Client: The target is an archaeal EF-hand domain-containing protein: MDTGDESWSVDEAITNLKNAMKENNQRESDIFSSIDANDDGKINGPELYKGLIEHIGDRLSPGQISMIINALDTNDDKRIDLAELSAALEEEE

The starting antibody Fv, numbered sequentially along each chain, is: VH: QVQLQESGPGLVKPSETLSLTCTVSGGSSSRYTWSWIRQPPGKGLEWIGYITNTGSTNYNPSLRSRVTISVDTSKNQFSLKLSSVTAADTAVYYCARKIIYFTRGQTIKIIWGQGTMVTVSS VL: DIQMTQSPSSLSASVGDRVTITCQASQDILIWLNWYQQKPGKAPKLLIYDASSLQTGVPSRFSGSGSGTDFTFTISSLQPEDIATYYCQQSDDNPRTFGLGTKVDIK

Predicted starting complex, target first:
Amino acid sequence: MDTGDESWSVDEAITNLKNAMKENNQRESDIFSSIDANDDGKINGPELYKGLIEHIGDRLSPGQISMIINALDTNDDKRIDLAELSAALEEEE
Amino acid sequence: QVQLQESGPGLVKPSETLSLTCTVSGGSSSRYTWSWIRQPPGKGLEWIGYITNTGSTNYNPSLRSRVTISVDTSKNQFSLKLSSVTAADTAVYYCARKIIYFTRGQTIKIIWGQGTMVTVSS
Amino acid sequence: DIQMTQSPSSLSASVGDRVTITCQASQDILIWLNWYQQKPGKAPKLLIYDASSLQTGVPSRFSGSGSGTDFTFTISSLQPEDIATYYCQQSDDNPRTFGLGTKVDIK
């Protein structure tokens, strides 16, 4: 059932996030509209977690969402580079 | 297999600088958080700070003015300097490495060194 | 700083007993709480990360639950080798902070 929780790569985490968003007809703006970037262009990881739980929590478990946050949190401070996240979510199709 | 080993003087005089290194053997992940944590005898754990492999640092505000954490990737060494020490800085000092694996069965692993006792005394 | 209030400070239980330790954060930390075991003279060992995720190699008698501010660590059937001090630690914000520990002994 939850075999994906233990084996995701960073790319798989992003892909699973994109798929969950598509399945729930959610866009980046639907999830991130209330999340402010801080002084250094980073967003609050806890707020992102809450937004993901709210909008795609029926598709991904709390552990899976935490895996996505951890993958994006490159400086281990629960602050996510907004430009990098937006670029990773962007598609050409 | 990753192993961490702290090294440095076990005795430091008051007002001097405590200087420790942590040597890493094994492992070659591209993503780490390297932490120092200390434990006064018979007491709990206090986080000192970390450095990431990108050079980003974060220090406990209670120690911020006295702490420098650095990494030398060419030597596989990770260092702590704590200046102006007092008896309150007497503790076991641990280094730890957090690594995020994106492989089957595990996503986060934190490995600690065995610790080294540092006594601040005249 | 996020304060971690851990209860009880110590306990004694018999082999086979269910042991429960609680940890309360001074603010919402979602699920970003770890549990460590420290045996006398040894470095702490991570047992549980992100409230409920068991680290590989950790026996299944250990479990964690909770979110927000209230977290629970459980040993379903206490074994002699579980004599240790257990610490919670939040990883939501810096500085990282630990609870004061719970010493677990066998009666």

Consultant: All structures and effects here come from computation, not experiment.

Client: The first round is heavy T52→W, in CDR-H2, where the threonine rests against target N75. What happens?

Consultant: It is predicted to be very harmful, and we keep the starting design. The variant has no reliable pose, so its contacts are unknown. Heavy T54 and S56 also meet target N75, and a tryptophan probably cannot fit where these small residues gather.

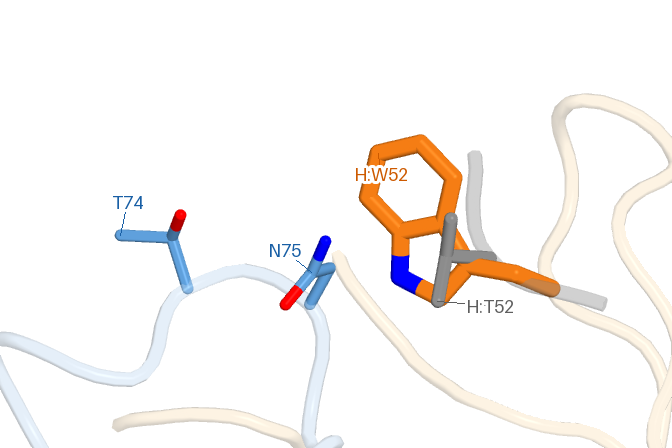
Heavy T52→W beside target T74 and N75, with the old side chain gray, the new one orange and target residues blue. Only one of the repeated predictions is pictured each time, with dashes for its possible hydrogen bonds; only those that persist from model to model count as bonds in the text.

Client: What about light I31→L? This CDR-L1 isoleucine lies against target Y49 and S66.

Consultant: That is predicted to be harmless, with no gain, so it is not kept. Leucine touches the same residues, although heavy I100 loses contact with target N70. The two similarly sized hydrophobic side chains seem interchangeable here.

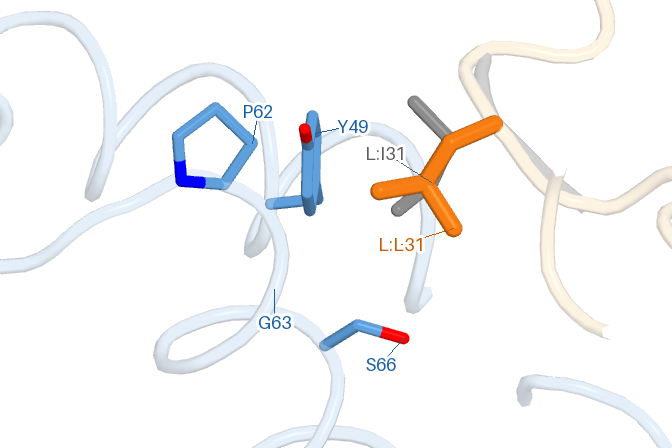
Light I31→L with target Y49, P62, G63 and S66.

Client: Light D50 in CDR-L2 hydrogen-bonds to target S66 and N70. How does light D50→N fare?

Consultant: The prediction is that it is severely harmful, so the aspartate stays. No dependable pose emerges. Asparagine has nearly the same shape but drops the charge and trades an accepting oxygen for a donor, which suggests that both target side chains prefer donating to a carboxylate.

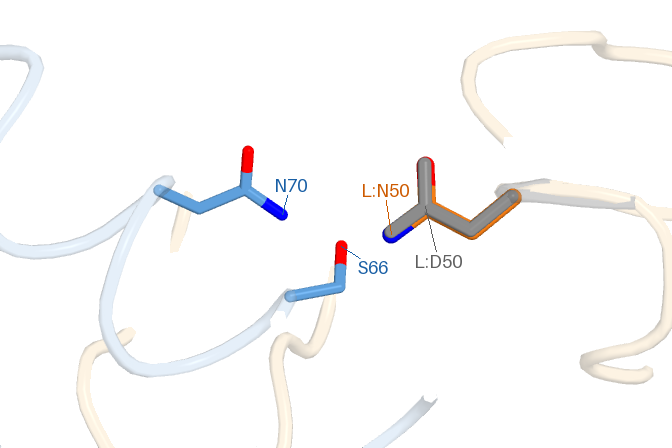
Light D50→N, laid onto the earlier design's pose, with target S66 and N70.

Client: And heavy T33→Y? The CDR-H1 threonine sits against target D76 and hydrogen-bonds to it.

Consultant: This substitution is predicted to be highly harmful and is dropped. The complex cannot be modelled with confidence. Tyrosine still has a hydroxyl, but carries it much farther out, on a ring that would probably crowd the target loop.

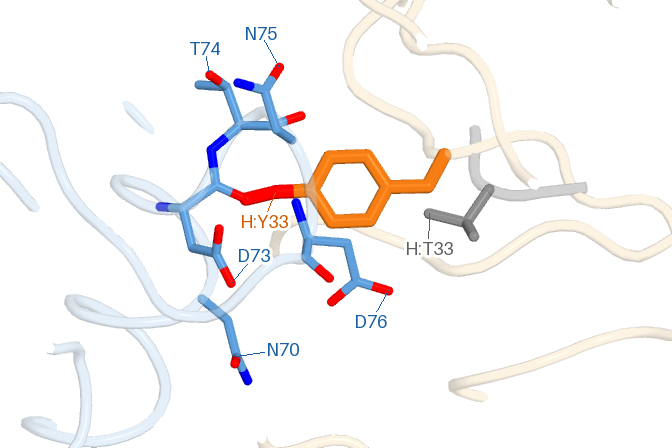
Heavy T33→Y with target N70, D73, T74, N75 and D76.

Client: Light D92 in CDR-L3 only grazes target P46 and K78. What does light D92→L do?

Consultant: It is predicted to be helpful, and the variant becomes the working design. Leucine settles against both residues, while heavy I100 loses contact with target N70. A nonpolar side chain plausibly suits the proline ring and the lysine's hydrocarbon stem better than a carboxylate does.

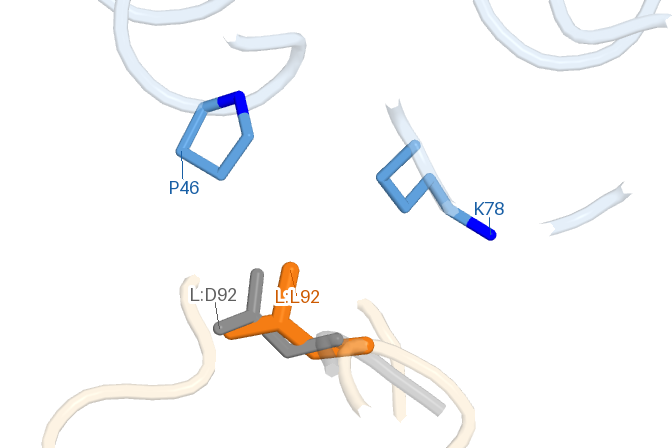
Light D92→L with target P46 and K78.

Client: Nearby, light N94 just brushes target D77. How about light N94→S?

Consultant: Predicted to be harmless, it leaves the working design as it is. The shorter serine makes no lasting target contact, so the original touch probably contributes little.

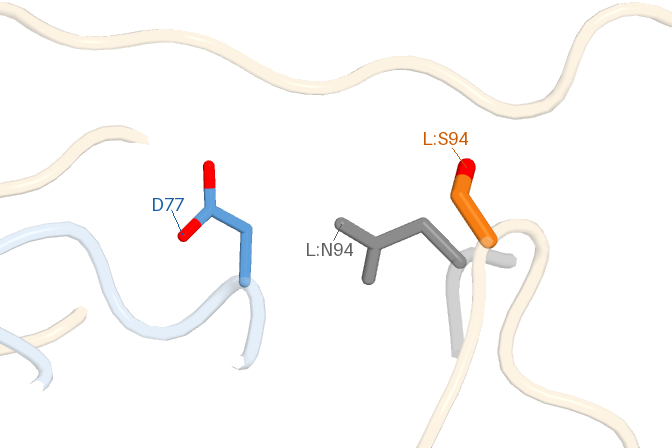
Light N94→S with target D77.

Client: In CDR-H3, heavy T107 leans on target M67. What comes of heavy T107→H?

Consultant: This one is predicted to be helpful, and it joins light L92 in the working design. The histidine only skims target S7 in this model, while light I31 gains contact with target P62. A small shift in the overall fit may be involved, but the histidine's own contacts do not explain the gain.

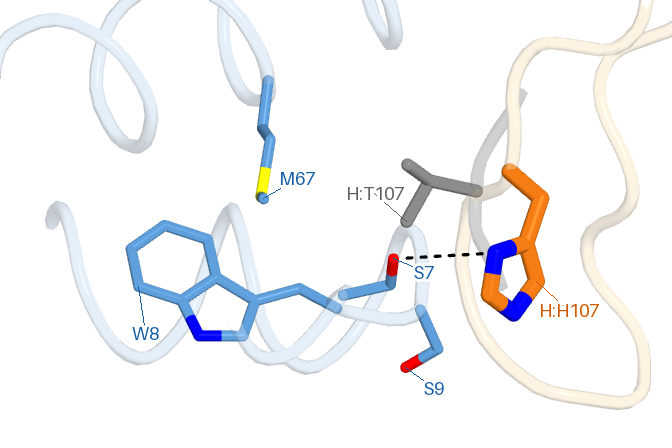
Heavy T107→H with target S7, W8, S9 and M67.

Client: Heavy W34, beside CDR-H1's T33, has no consistent contact with the target. What about heavy W34→D?

Consultant: The substitution is predicted to be helpful and is carried forward. The aspartate makes no consistent contact either. However, heavy R31 gains a hydrogen bond to the backbone of target D73, and heavy F102 forms a backbone-to-backbone hydrogen bond with target V10 and rests on target A71. Light L92 loses contact with target K78.

The effect seems indirect, perhaps a repositioning of the heavy loops. This position usually points into the antibody's core, so a charge there could compromise folding.

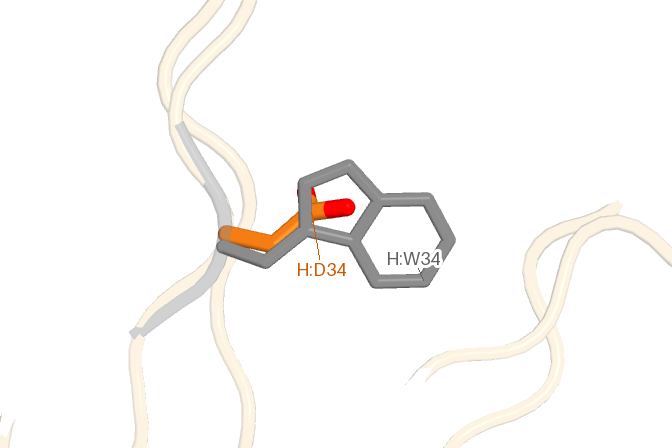
Heavy W34→D, with no target residue close enough to be drawn.

Client: Light S91 in CDR-L3 hydrogen-bonds to target K78 through its backbone. What is the effect of light S91→D?

Consultant: It is predicted to be harmless but no improvement, so the serine remains. The backbone bond survives, as it needs no particular side chain. The new negative charge lies near target D76, while light D28 gains a salt bridge to target K50 and light W32 adds contact with target S66. These may offset any repulsion.

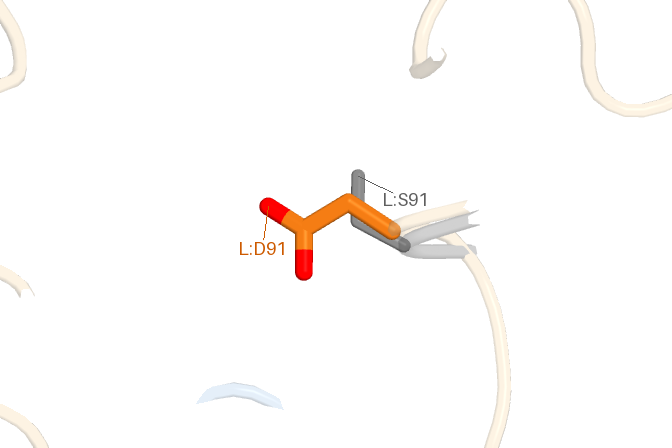
Light S91→D, with no target residue close enough to be drawn.

Client: And heavy Q106→E, at a CDR-H3 position with no regular target contact?

Consultant: Harmless is the prediction, and the working design is unchanged. Glutamate also stays clear of the target, which may be why its charge is tolerated. Heavy R104 stops resting against target S9 and E12, and light L92 regains target K78, with no evident net effect.

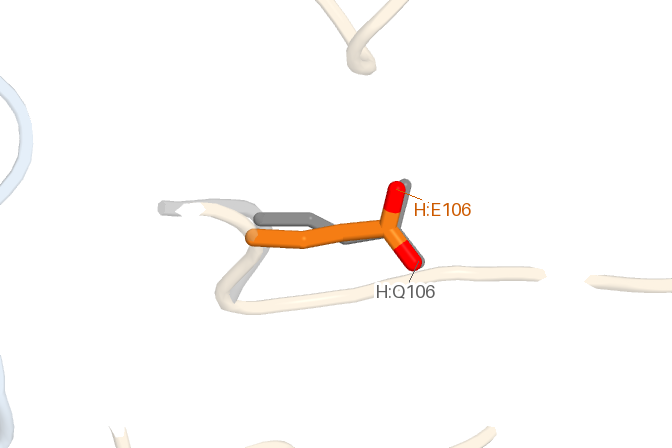
Heavy Q106→E, with no target residue close enough to be drawn.

Client: Heavy I108, in the same loop, makes glancing contact with target N70. How does heavy I108→L do?

Consultant: This too is predicted to be harmless and is not adopted. Leucine touches target N70 just as faintly, so branching probably matters little at such a marginal contact.

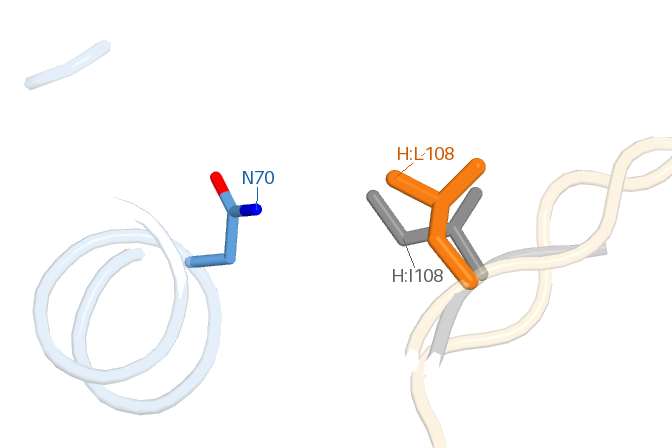
Heavy I108→L with target N70.

Client: Heavy R31 in CDR-H1 hydrogen-bonds to the backbone of target N70, A71 and D73, and lies against target T74. What happens with heavy R31→L?

Consultant: The swap is predicted to be harmless, though without benefit, so the arginine stays. Leucine gives up those hydrogen bonds and rests on target A71 and T74, while light L92 regains target K78. Nonpolar contact may compensate, or the bonds may be worth little because water competes for them.

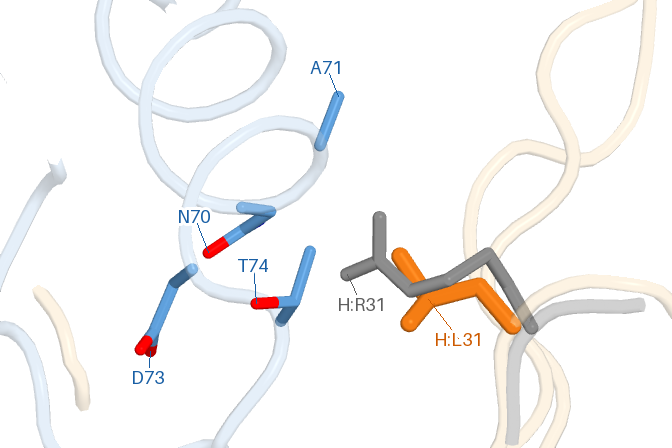
Heavy R31→L with target N70, A71, D73 and T74.

Client: Light R96 in CDR-L3 forms a salt bridge with target D76 and hydrogen-bonds to its backbone. What about light R96→N?

Consultant: It is predicted to be harmless, and the working design stands. Asparagine has no stable target contact. Light I31 also loses target P62 and light W32 its hydrogen bond to target S66, while light L92 regains target K78. The contacts do not explain this tolerance well, though heavy K98's own salt bridge to target D76 may make the arginine dispensable.

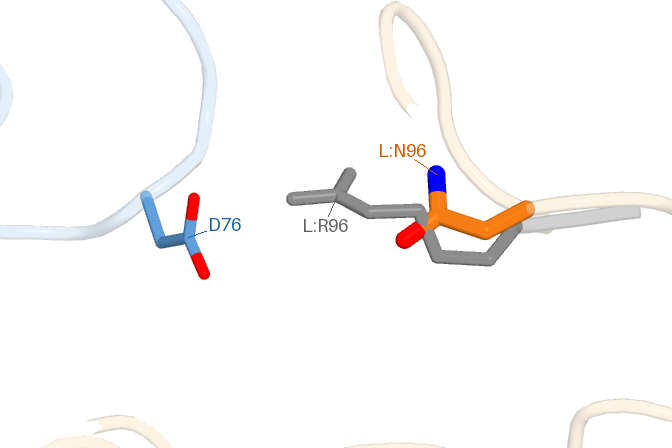
Light R96→N with target D76.

Client: Light L92 in the working design rests on target P46. What does light L92→N do?

Consultant: The predicted effect is harmless, with nothing gained, so we keep leucine. Asparagine only brushes target P46 and K78, and light D28 gains a salt bridge to target K50. That qualifies the earlier explanation: since a neutral polar residue does about as well, removing the aspartate's charge may matter more than adding hydrophobic contact.

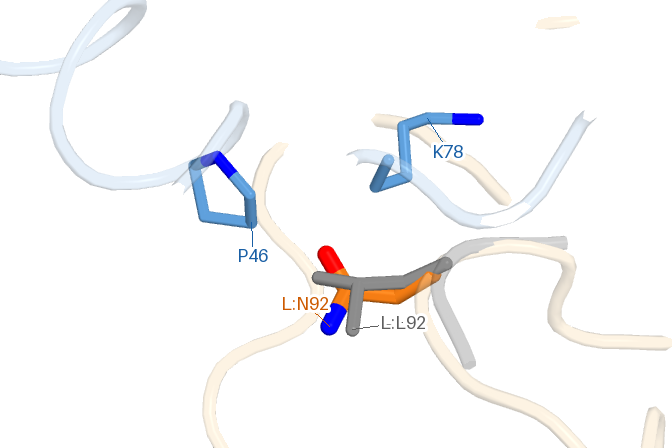
Light L92→N with target P46 and K78.

Client: Light W32 in CDR-L1 lies against target P46, Y49, I69 and K78, and hydrogen-bonds to target S66. How does light W32→F fare?

Consultant: It is predicted to be harmless, but is not taken up. Phenylalanine loses the hydrogen bond and target P46, yet sits against target Y49, S66, I69 and K78, and light I31 gains contact with target S66. An aromatic ring on this largely hydrophobic patch appears to be enough.

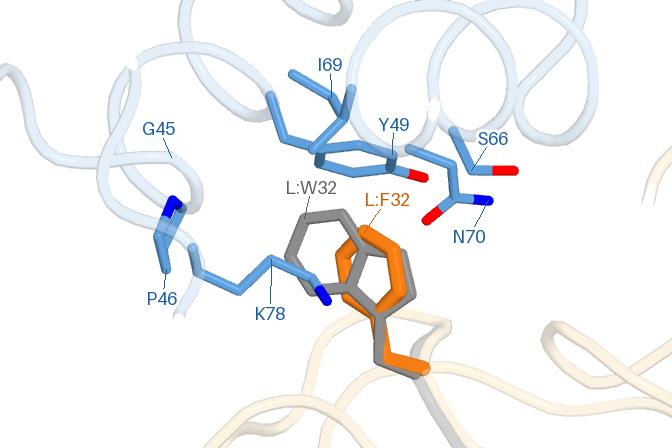
Light W32→F with target G45, P46, Y49, S66, I69, N70 and K78.

Client: Which design is best overall?

Consultant: The one combining light D92→L, heavy T107→H and heavy W34→D. It is predicted to be far better than the start, with a confidently modelled interface in which heavy H107 does rest on target M67. Its sequence is: VH: QVQLQESGPGLVKPSETLSLTCTVSGGSSSRYTDSWIRQPPGKGLEWIGYITNTGSTNYNPSLRSRVTISVDTSKNQFSLKLSSVTAADTAVYYCARKIIYFTRGQHIKIIWGQGTMVTVSS VL: DIQMTQSPSSLSASVGDRVTITCQASQDILIWLNWYQQKPGKAPKLLIYDASSLQTGVPSRFSGSGSGTDFTFTISSLQPEDIATYYCQQSLDNPRTFGLGTKVDIK

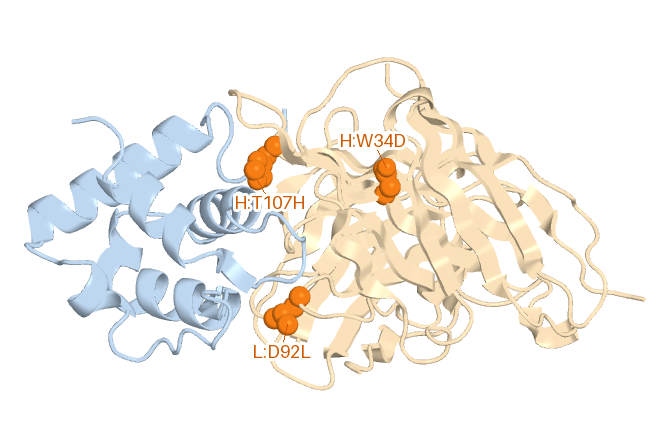
The whole final complex, with the target pale blue, the binder pale orange and the side chains that differ from the start as orange spheres.

Client: So what does this target want from a binder?

Consultant: The predictions favor small side chains at heavy 33 and 52, against the target loop carrying N75 and D76, and an aspartate at light 50 for target S66 and N70. Heavy Y50, T54 and K98 also hold that loop, while heavy F102 and R104 reach the stretch from target S7 to E12, though none of these is varied here.

On the target's helical patch around P46, Y49 and I69, the models favor an aromatic ring at light 32, an aliphatic neighbor at light 31 and an uncharged residue at light 92. They also favor histidine at heavy 107 and aspartate at heavy 34, for less clear reasons and with the latter's folding risk. The arginines at heavy 31 and light 96 each appear replaceable despite their polar bonds.

What the predictions advise against is a bulky aromatic at heavy 33 or 52, an amide in place of the carboxylate at light 50, and a return to aspartate at light 92.